Antibody substitutions against a Nitrospira cupin

The starting design is an antibody Fv set against a cupin type-2 domain-containing protein from Nitrospira.

Target sequence: MRDSVATFTEASPMAVFDVGAQLESVRLQDPAQAEKDRTVILLKTESLRLIFRSFSEGASLPTHKAPGPITVQVLDGQIEFTAGTRTTPVRKGEVLALESGVPHSVKALSDSAILITVAVRPESS

Starting design: VH: EVKLVESGGDLVKPGGSLKLSCAASGFTFSSNSMSWVRQTPDKRLEWVATIYSRGSYTYYPDSVKGRFTISRDNAKNTLYLQIDSLKSEDTAIYFCARDPSGPAMDYWGQGTSVTVSS VL: DIVMTQSPATLSVTPGDRVSLSCRASQTILQFLHWYQQKSHESPRLLIKFADTLESGIPSRFSGSGSGSDFTLSINSVEPEDVGVYYCQNDWDNYSTFGGGTKLEIK

Co-folded model of the target and the binder:
């Protein structure tokens, strides 16, 4: 089942997301019909994004920048995170934080799932 | 029913100025980010400004930064675009668009035409 | 800036054909990609948000796929009313950019 992106209004300023259910959904999909690299955008507001991402072993996100500081929480498996010349493994239960504007990439060292939070920083006019 | 109505487009000379307006109804204007997108005569779409729901933050591409100013009056449910130092490449249809959570523009107005010609 | 490249520029089809329109981003944008349809003399209309989520009221013959930097809009059986220009839009950073469009026309 593919989840829809939640739209978040000021009249409803709180939302709860069951990331465990997202992880179970990925684990229970028929491999012949499952998307290899599934991305689910849980929340997008003016200043905040919450993104669930799963990987098959060896899959990657090539080098890119985010529109603000991020965290990457490993929900399952293990990834290799590269920022600049520094490369580090990040395992289940660990959270990485990265400052705005730093180019980075992700490589899955095993079947993995991560939760990405982006603190979107608006530019002054 | 969501309704966005642009006005203020005109024929102007290079170096001139215009102020575009967009009257909004059918939704809570003060809870939504708003954008201006223009369509040039070759049918290309170019985003030109976004303003956050409370008006504190604005974004512009480099092509218009310093010449265009987006603003809003939440009490009047109205979005504005001040266009200064107009150039021939600013000739376009200007659309007002609603974006409840960022630049996914789910409702567009009918547009207002700006022509910059000597 | 993130450059969005659409292909083909024009696609001529027969009603009933299955067609695919391509959009490529110059860097990964995950699922922050939207598709719009613009019919002649109309404003653009949101078709698909976040790469694969069909907007309410859009016919089910439209679908979106892709992730990262390569995206596809598919129409599984083109109807004459689908004539128009289709645009993809990057929504990853603060600087939204559009592709150049694909014109869909009937032979």
């Amino acid at each position: 089942m593919r989840d829809s992106v939640a739209t978040f209004t000021e009249a409803s300023p709180m939302a709860v997301f069951d990331v465990g259910a997202q992880l179970e959904s990925v684990r229970l999909q028929d491999p012949a019909q499952a998307e290899k690299d599934r991305t689910v955008i849980l929340l997008k507001t003016e200043s905040l994004r919450l993104i669930f991402r799963s990987f098959s072993e060896g899959a990657s996100l090539p080098t890119h920048k985010a529109p603000g500081p991020i965290t990457v929480q490993v929900l399952d498996g293990q990834i290799e995170f590269t920022a600049g010349t520094r490369t580090t493994p990040v395992r289940k239960g660990e959270v990485l934080a990265l400052e705005s504007g730093v180019p980075h990439s992700v490589k899955a060292l095993s079947d993995s799932a991560i939760l990405i939070t982006v603190a979107v920083r608006p530019e002054s006019s | 029913e969501v309704k966005l109505v642009e006005s203020g487009g005109d024929l102007v000379k290079p170096g001139g100025s215009l102020k575009l307006s967009c009257a909004a109804s059918g939704f809570t204007f003060s809870s939504n980010s708003m954008s201006w997108v223009r369509q040039t005569p070759d049918k290309r779409l170019e985003w030109v400004a976004t303003i956050y729901s409370r008006g504190s933050y604005t974004y512009y591409p480099d092509s218009v930064k310093g010449r265009f100013t987006i603003s809003r009056d939440n009490a009047k449910n109205t979005l504005y675009l001040q266009i200064d130092s107009l150039k021939s490449e600013d000739t376009a249809i200007y659309f007002c668009a609603r974006d409840p959570s960022g630049p996914a523009m789910d409702y567009w107005g009918q547009g207002t035409s700006v022509t910059v010609s000597s | 800036d993130i450059v969005m490249t659409q292909s083909p520029a024009t696609l001529s089809v027969t009603p009933g054909d299955r067609v695919s329109l391509s959009c490529r981003a110059s860097q990964t944008i995950l699922q922050f990609l939207h598709w719009y349809q613009q019919k002649s003399h109309e404003s653009p209309r949101l078709l698909i948000k976040f790469a694969d989520t069909l907007e309410s009221g859009i016919p089910s013959r439209f679908s979106g796929s892709g992730s990262g930097s390569d995206f596809t809009l598919s129409i599984n059986s083109v109807e004459p009313e689908d004539v128009g220009v289709y645009y993809c839009q990057n929504d990853w950073d603060n600087y939204s950019t559009f592709g150049g469009g694909t014109k869909l026309e009937i032979k």

Binder residues are marked HC (heavy chain) or LC (light chain), and unmarked residues are the target's. Numbering is sequential along each chain. All structures and binding outcomes here are computed, and none has been checked by experiment.

The LC loops lie across strands bearing Ile41, Lys44, Arg49 and Ile51 and reach the loop from His64 to Pro67. The HC hydrogen-bonds to Glu46 and touches Thr7 and Pro122. Each design is compared with the reference, the best so far, which is initially the starting design.

1. What does LC W92L do in CDR-L3? It is predicted to weaken binding. The tryptophan covers Lys65, Ala66 and Pro67 and hydrogen-bonds to the Lys65 backbone. Leucine keeps only the backbone bond to Arg49, and neighboring contacts also lapse. This loop probably suits a broad ring with a hydrogen-bond donor.

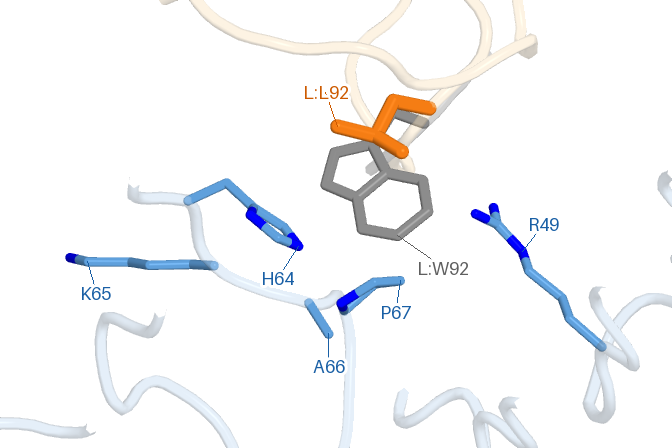
LC W92L beside Arg49 and His64 to Pro67, with the old side chain gray, the new one orange and target residues blue. These views use one predicted model apiece and draw its polar contacts as dashes; the text follows the consensus of the predictions, so the two can differ.

2. How does LC F32I fare in CDR-L1? Predicted binding is about unchanged. Phenylalanine rests against Ile41, Lys44, Arg49 and Ile51. Isoleucine reaches all but Ile51, which LC Trp92 picks up, so a ring seems dispensable here.

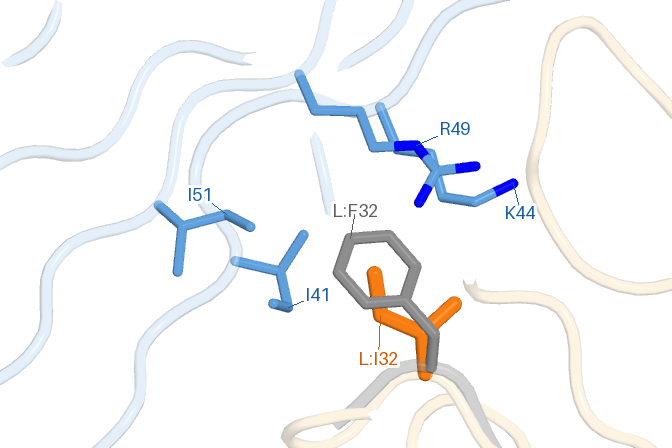
LC F32I with Ile41, Lys44, Arg49 and Ile51.

3. And LC F32D, at the same position? It too predicts much like the reference. Aspartate gives up most of the packing but forms salt bridges with Lys44 and Arg49. Charge pairing may offset both that loss and the polar contacts that disappear elsewhere.

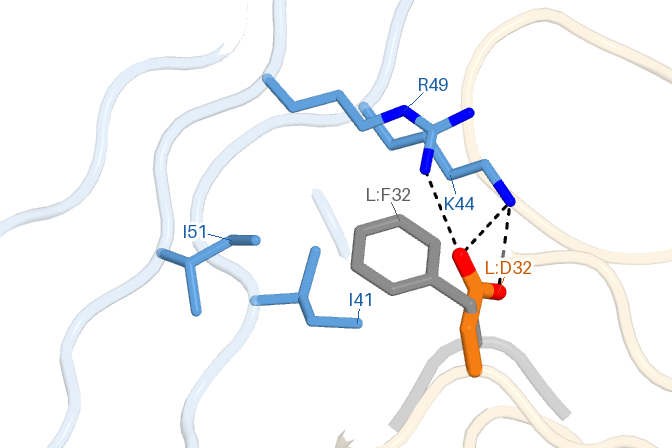
LC F32D among Ile41, Lys44, Arg49 and Ile51.

4. What follows from HC Y52F, in CDR-H2, with LC F32W? This design is a poorer predicted binder. Without its hydroxyl, HC Phe52 cannot bond to the Glu46 backbone, and it also leaves Pro122. LC Trp32 keeps the old contacts, but LC Leu30 loses Ile51 and Leu61, perhaps through crowding. Either substitution could be responsible.

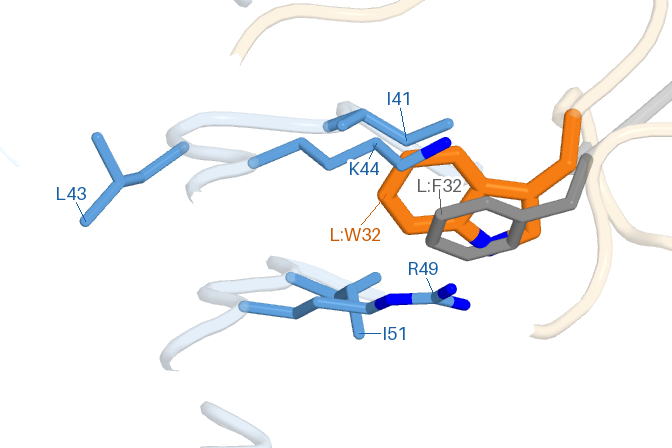
LC F32W with Ile41, Leu43, Lys44, Arg49 and Ile51.

5. Does LC D93S matter in CDR-L3? Predicted binding hardly moves. Serine settles against Pro67, which aspartate only grazes, while several HC hydrogen bonds to Glu46 drop out. The contacts do not explain why the result is level.

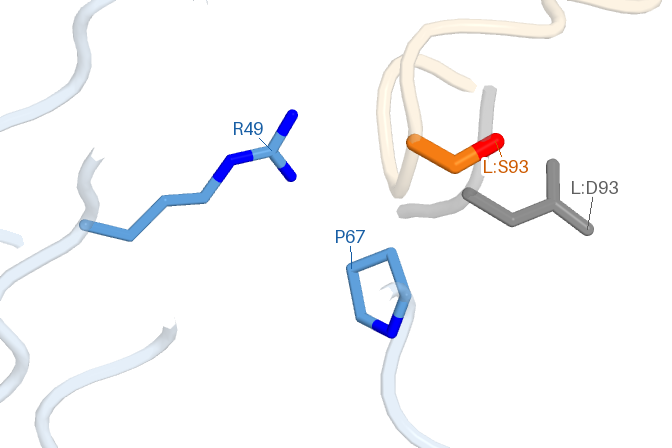
LC D93S near Arg49 and Pro67.

6. What happens with HC P103L in CDR-H3? The substitution is predicted to strengthen binding. Proline merely brushes Lys44, whereas leucine lies against Val5 and Thr7. HC Ser101 gains hydrogen bonds to Thr7 and Phe8, and HC Gly102 to Lys44. Longer nonpolar reach and a freer backbone may both help. This design becomes the reference.

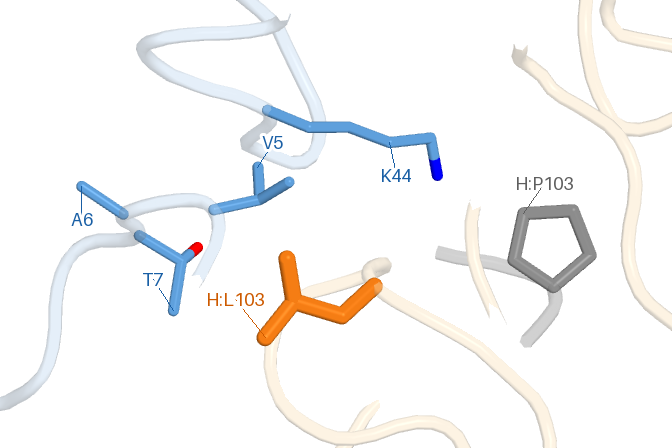
HC P103L with Val5, Ala6, Thr7 and Lys44, the old binder laid onto the new pose.

7. What about LC D93N? The prediction stays level. Asparagine skims Pro67 just as aspartate does, so the charge appears unimportant at this edge of the interface.

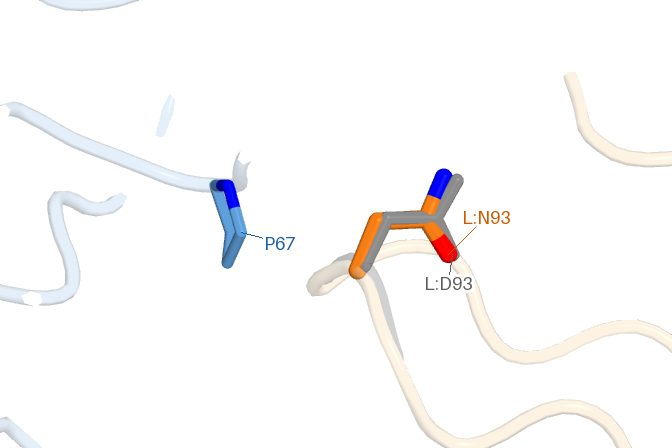
LC D93N beside Pro67.

8. How does LC D52E compare in CDR-L2? Predicted binding is much the same. Although LC Asp52 pairs with Arg2 in the starting design, it has no stable contact in the current reference, and the longer glutamate finds none either.

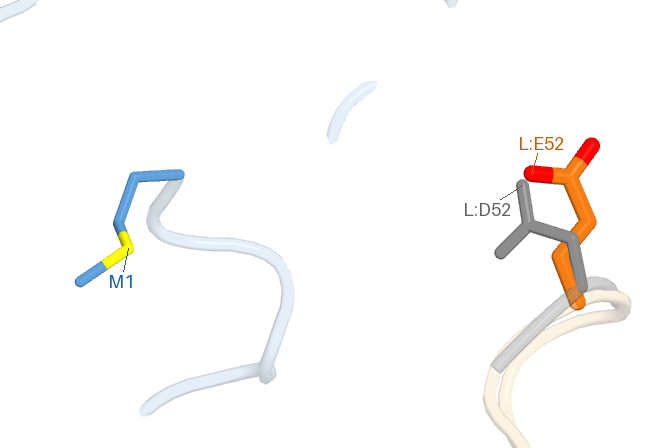
LC D52E with Met1.

9. What is the effect of HC S101N in CDR-H3? It makes little predicted difference. Asparagine retains serine's packing on Thr7 and its bond to the Phe8 backbone. A main-chain bond to Thr7 gives way to one with Glu46, apparently an even trade.

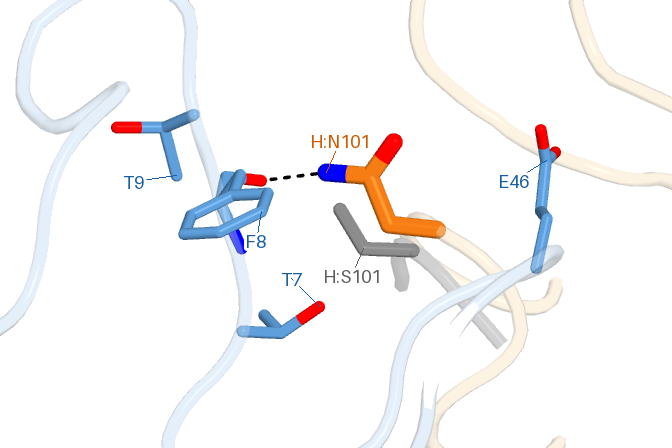
HC S101N with Thr7, Phe8, Thr9 and Glu46.

10. How do HC S31G, in CDR-H1, and HC Y52S fare together? The pair is predicted to weaken binding. HC Gly31 loses a faint contact with Glu10. HC Ser52 scarcely reaches Glu46, giving up tyrosine's hydrogen bond and its packing there and on Pro122. That is the larger visible loss, but neither substitution is tested alone.

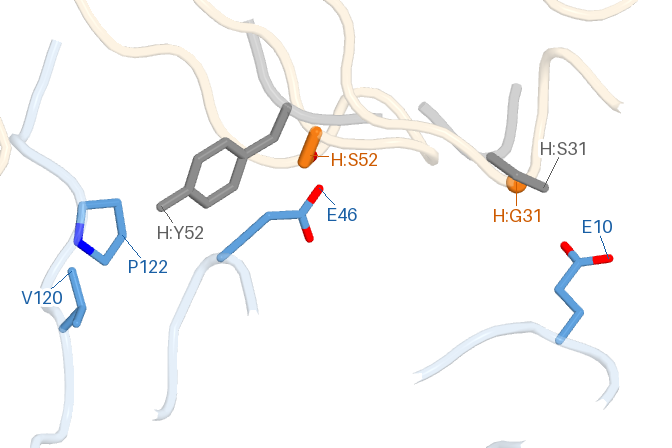
HC Y52S and HC S31G with Glu10, Glu46, Val120 and Pro122.

11. What comes of HC S31D with HC Y59A, in CDR-H2? The result is a better predicted binder. Where serine only grazes Glu10, aspartate meets Thr9 and bonds to the Glu10 backbone, despite the nearby like charge. Alanine gives up tyrosine's contact with Pro122, and HC Ser101 gains a main-chain bond to Glu46. Credit cannot be divided, and both substitutions enter the reference.

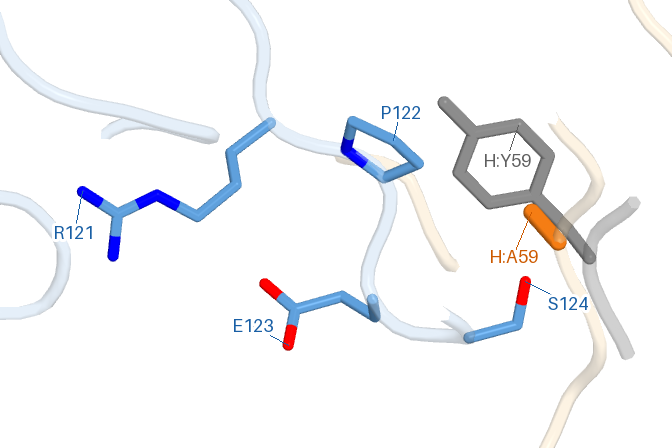
HC Y59A with Arg121, Pro122, Glu123 and Ser124.

12. What do HC S101G and LC Q31K, in CDR-L1, do? Together they are predicted to strengthen binding. Glycine keeps the main-chain bond to Thr7 but sheds serine's other contacts. Lysine replaces glutamine's glancing contacts with packing on Thr39 and a hydrogen bond to its backbone. Lysine's reach or glycine's flexibility could be the cause, and the reference now takes both.

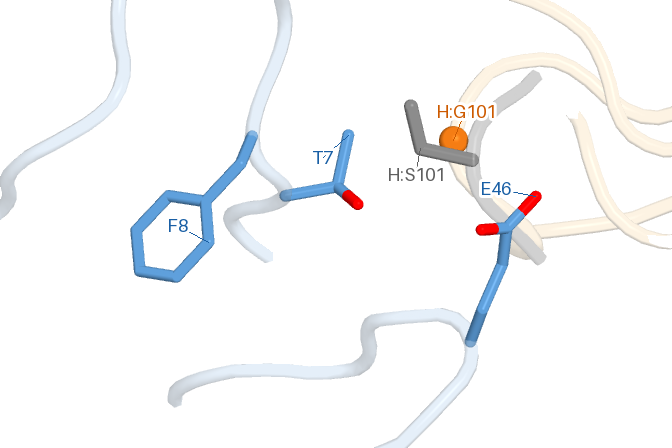
HC S101G with Thr7, Phe8 and Glu46.

13. How does CDR-H2 respond to HC Y52D with HC Y57K? Predicted binding holds about steady. Aspartate loses tyrosine's contacts and puts a like charge near Glu46, while lysine keeps Pro122 but loses Ser124. The contacts do not account for this tolerance, which cautions against blaming HC position 52 alone for design 10.

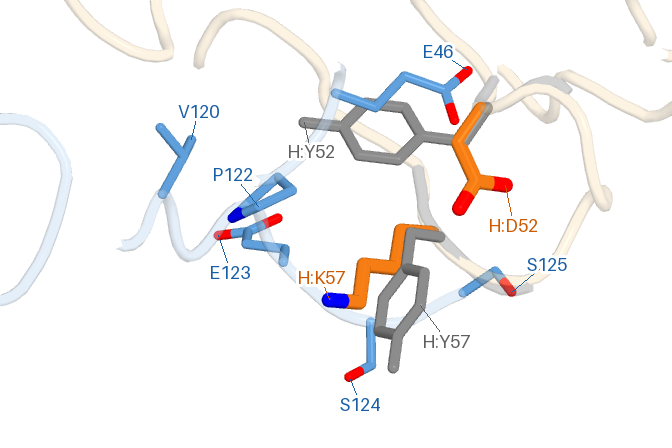
HC Y57K and HC Y52D with Glu46, Val120 and Pro122 to Ser125.

14. What if HC Y52F accompanies LC N94D, in CDR-L3? The prediction is essentially unchanged. Phenylalanine loses the Glu46 hydrogen bond but still packs on Glu46 and Pro122. Aspartate, like asparagine, only brushes the target. This points toward LC F32W as the trouble in design 4, though the backgrounds differ.

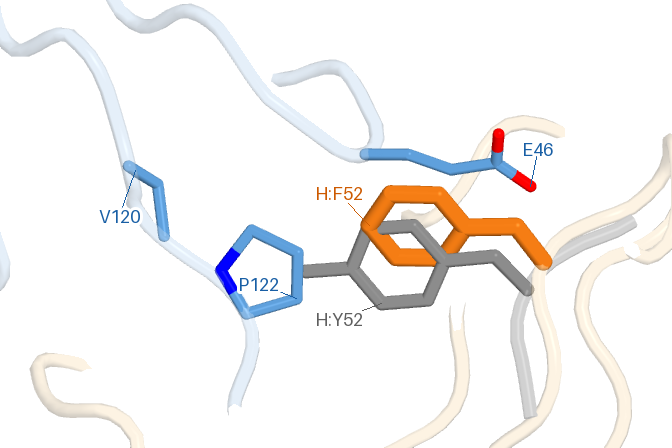
HC Y52F with Glu46, Val120 and Pro122.

15. And HC Y52R with HC Y57L? This design is predicted to bind about as well as the reference. Arginine trades Pro122 for Ser47, still packs on Glu46, and bonds to the backbones of Glu46 and Val120. Leucine keeps Pro122 but not Ser124. Gains and losses seem to balance.

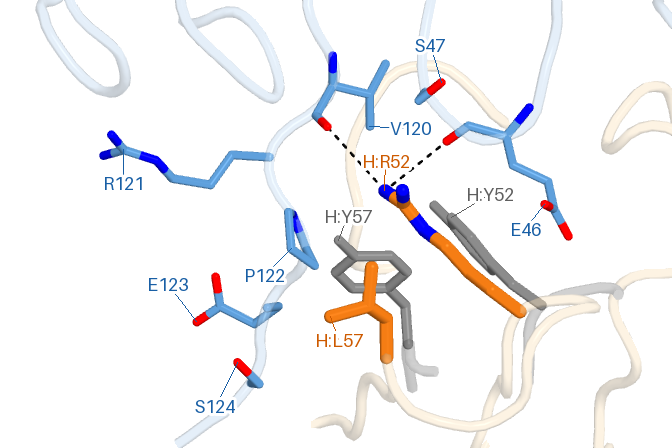
HC Y52R and HC Y57L with Glu46, Ser47 and Val120 to Ser124.

16. Where does LC F32N lead? It gives a poorer predicted binder. A hydrogen bond to Arg49 replaces all of phenylalanine's packing. Asparagine offers neither isoleucine's nonpolar surface nor aspartate's charge, which may explain why those are tolerated, albeit in an earlier reference.

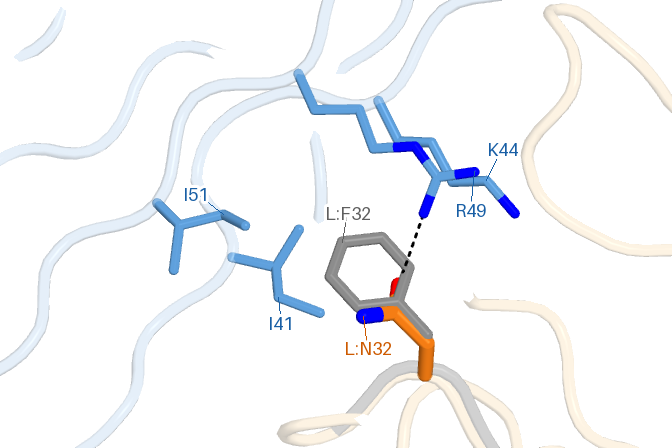
LC F32N facing Ile41, Lys44, Arg49 and Ile51.

17. What does HC Y57F change? Predicted binding stays about the same. Phenylalanine lies against Pro122 and Ser124 as tyrosine does, so the hydroxyl appears to add little.

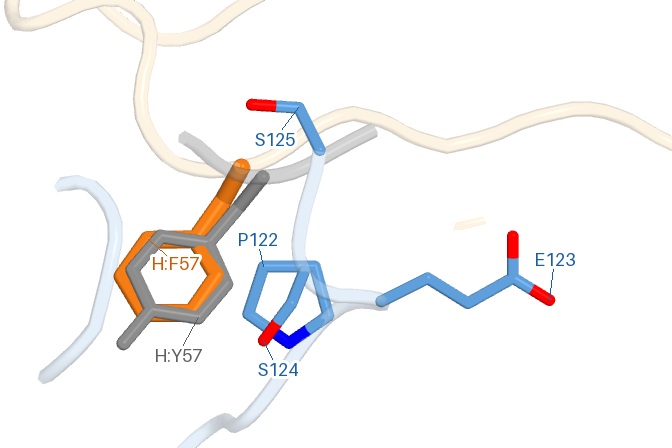
HC Y57F with Pro122, Glu123, Ser124 and Ser125.

Design 12 is the best overall, a far better predicted binder than the start, with a confidently modelled interface. It carries HC S31D, Y59A, S101G and P103L, plus LC Q31K.

Final design: VH: EVKLVESGGDLVKPGGSLKLSCAASGFTFSDNSMSWVRQTPDKRLEWVATIYSRGSYTAYPDSVKGRFTISRDNAKNTLYLQIDSLKSEDTAIYFCARDPGGLAMDYWGQGTSVTVSS VL: DIVMTQSPATLSVTPGDRVSLSCRASQTILKFLHWYQQKSHESPRLLIKFADTLESGIPSRFSGSGSGSDFTLSINSVEPEDVGVYYCQNDWDNYSTFGGGTKLEIK

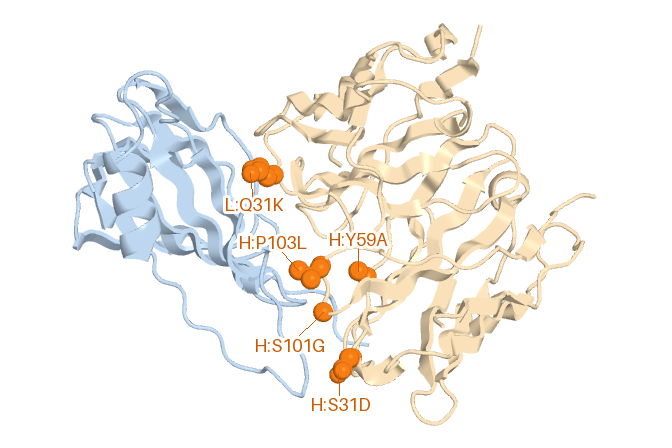
The whole final complex, with the target pale blue, the binder pale orange and side chains that differ from the start as orange spheres.

What does this target want? The predictions favor a nonpolar side chain such as leucine at HC 103, reaching Val5 and Thr7, and tryptophan at LC 92 along Lys65 to Pro67. At LC 32 they favor phenylalanine or isoleucine against Ile41, Lys44 and Arg49, or aspartate to pair with the basic residues. HC Asp31 with Ala59, and HC Gly101 with LC Lys31, are favored as pairs.

LC Leu30, Phe50 and Asp91 also hold the strand surface, and HC Ser33 and Ser53 bond to Glu46, though none is varied. LC 52 and 93 accept the polar replacements tried, and HC 52 and 57 tolerate several chemistries. The predictions argue against leucine at LC 92, asparagine at LC 32, and the combinations HC Y52F with LC F32W and HC S31G with HC Y52S.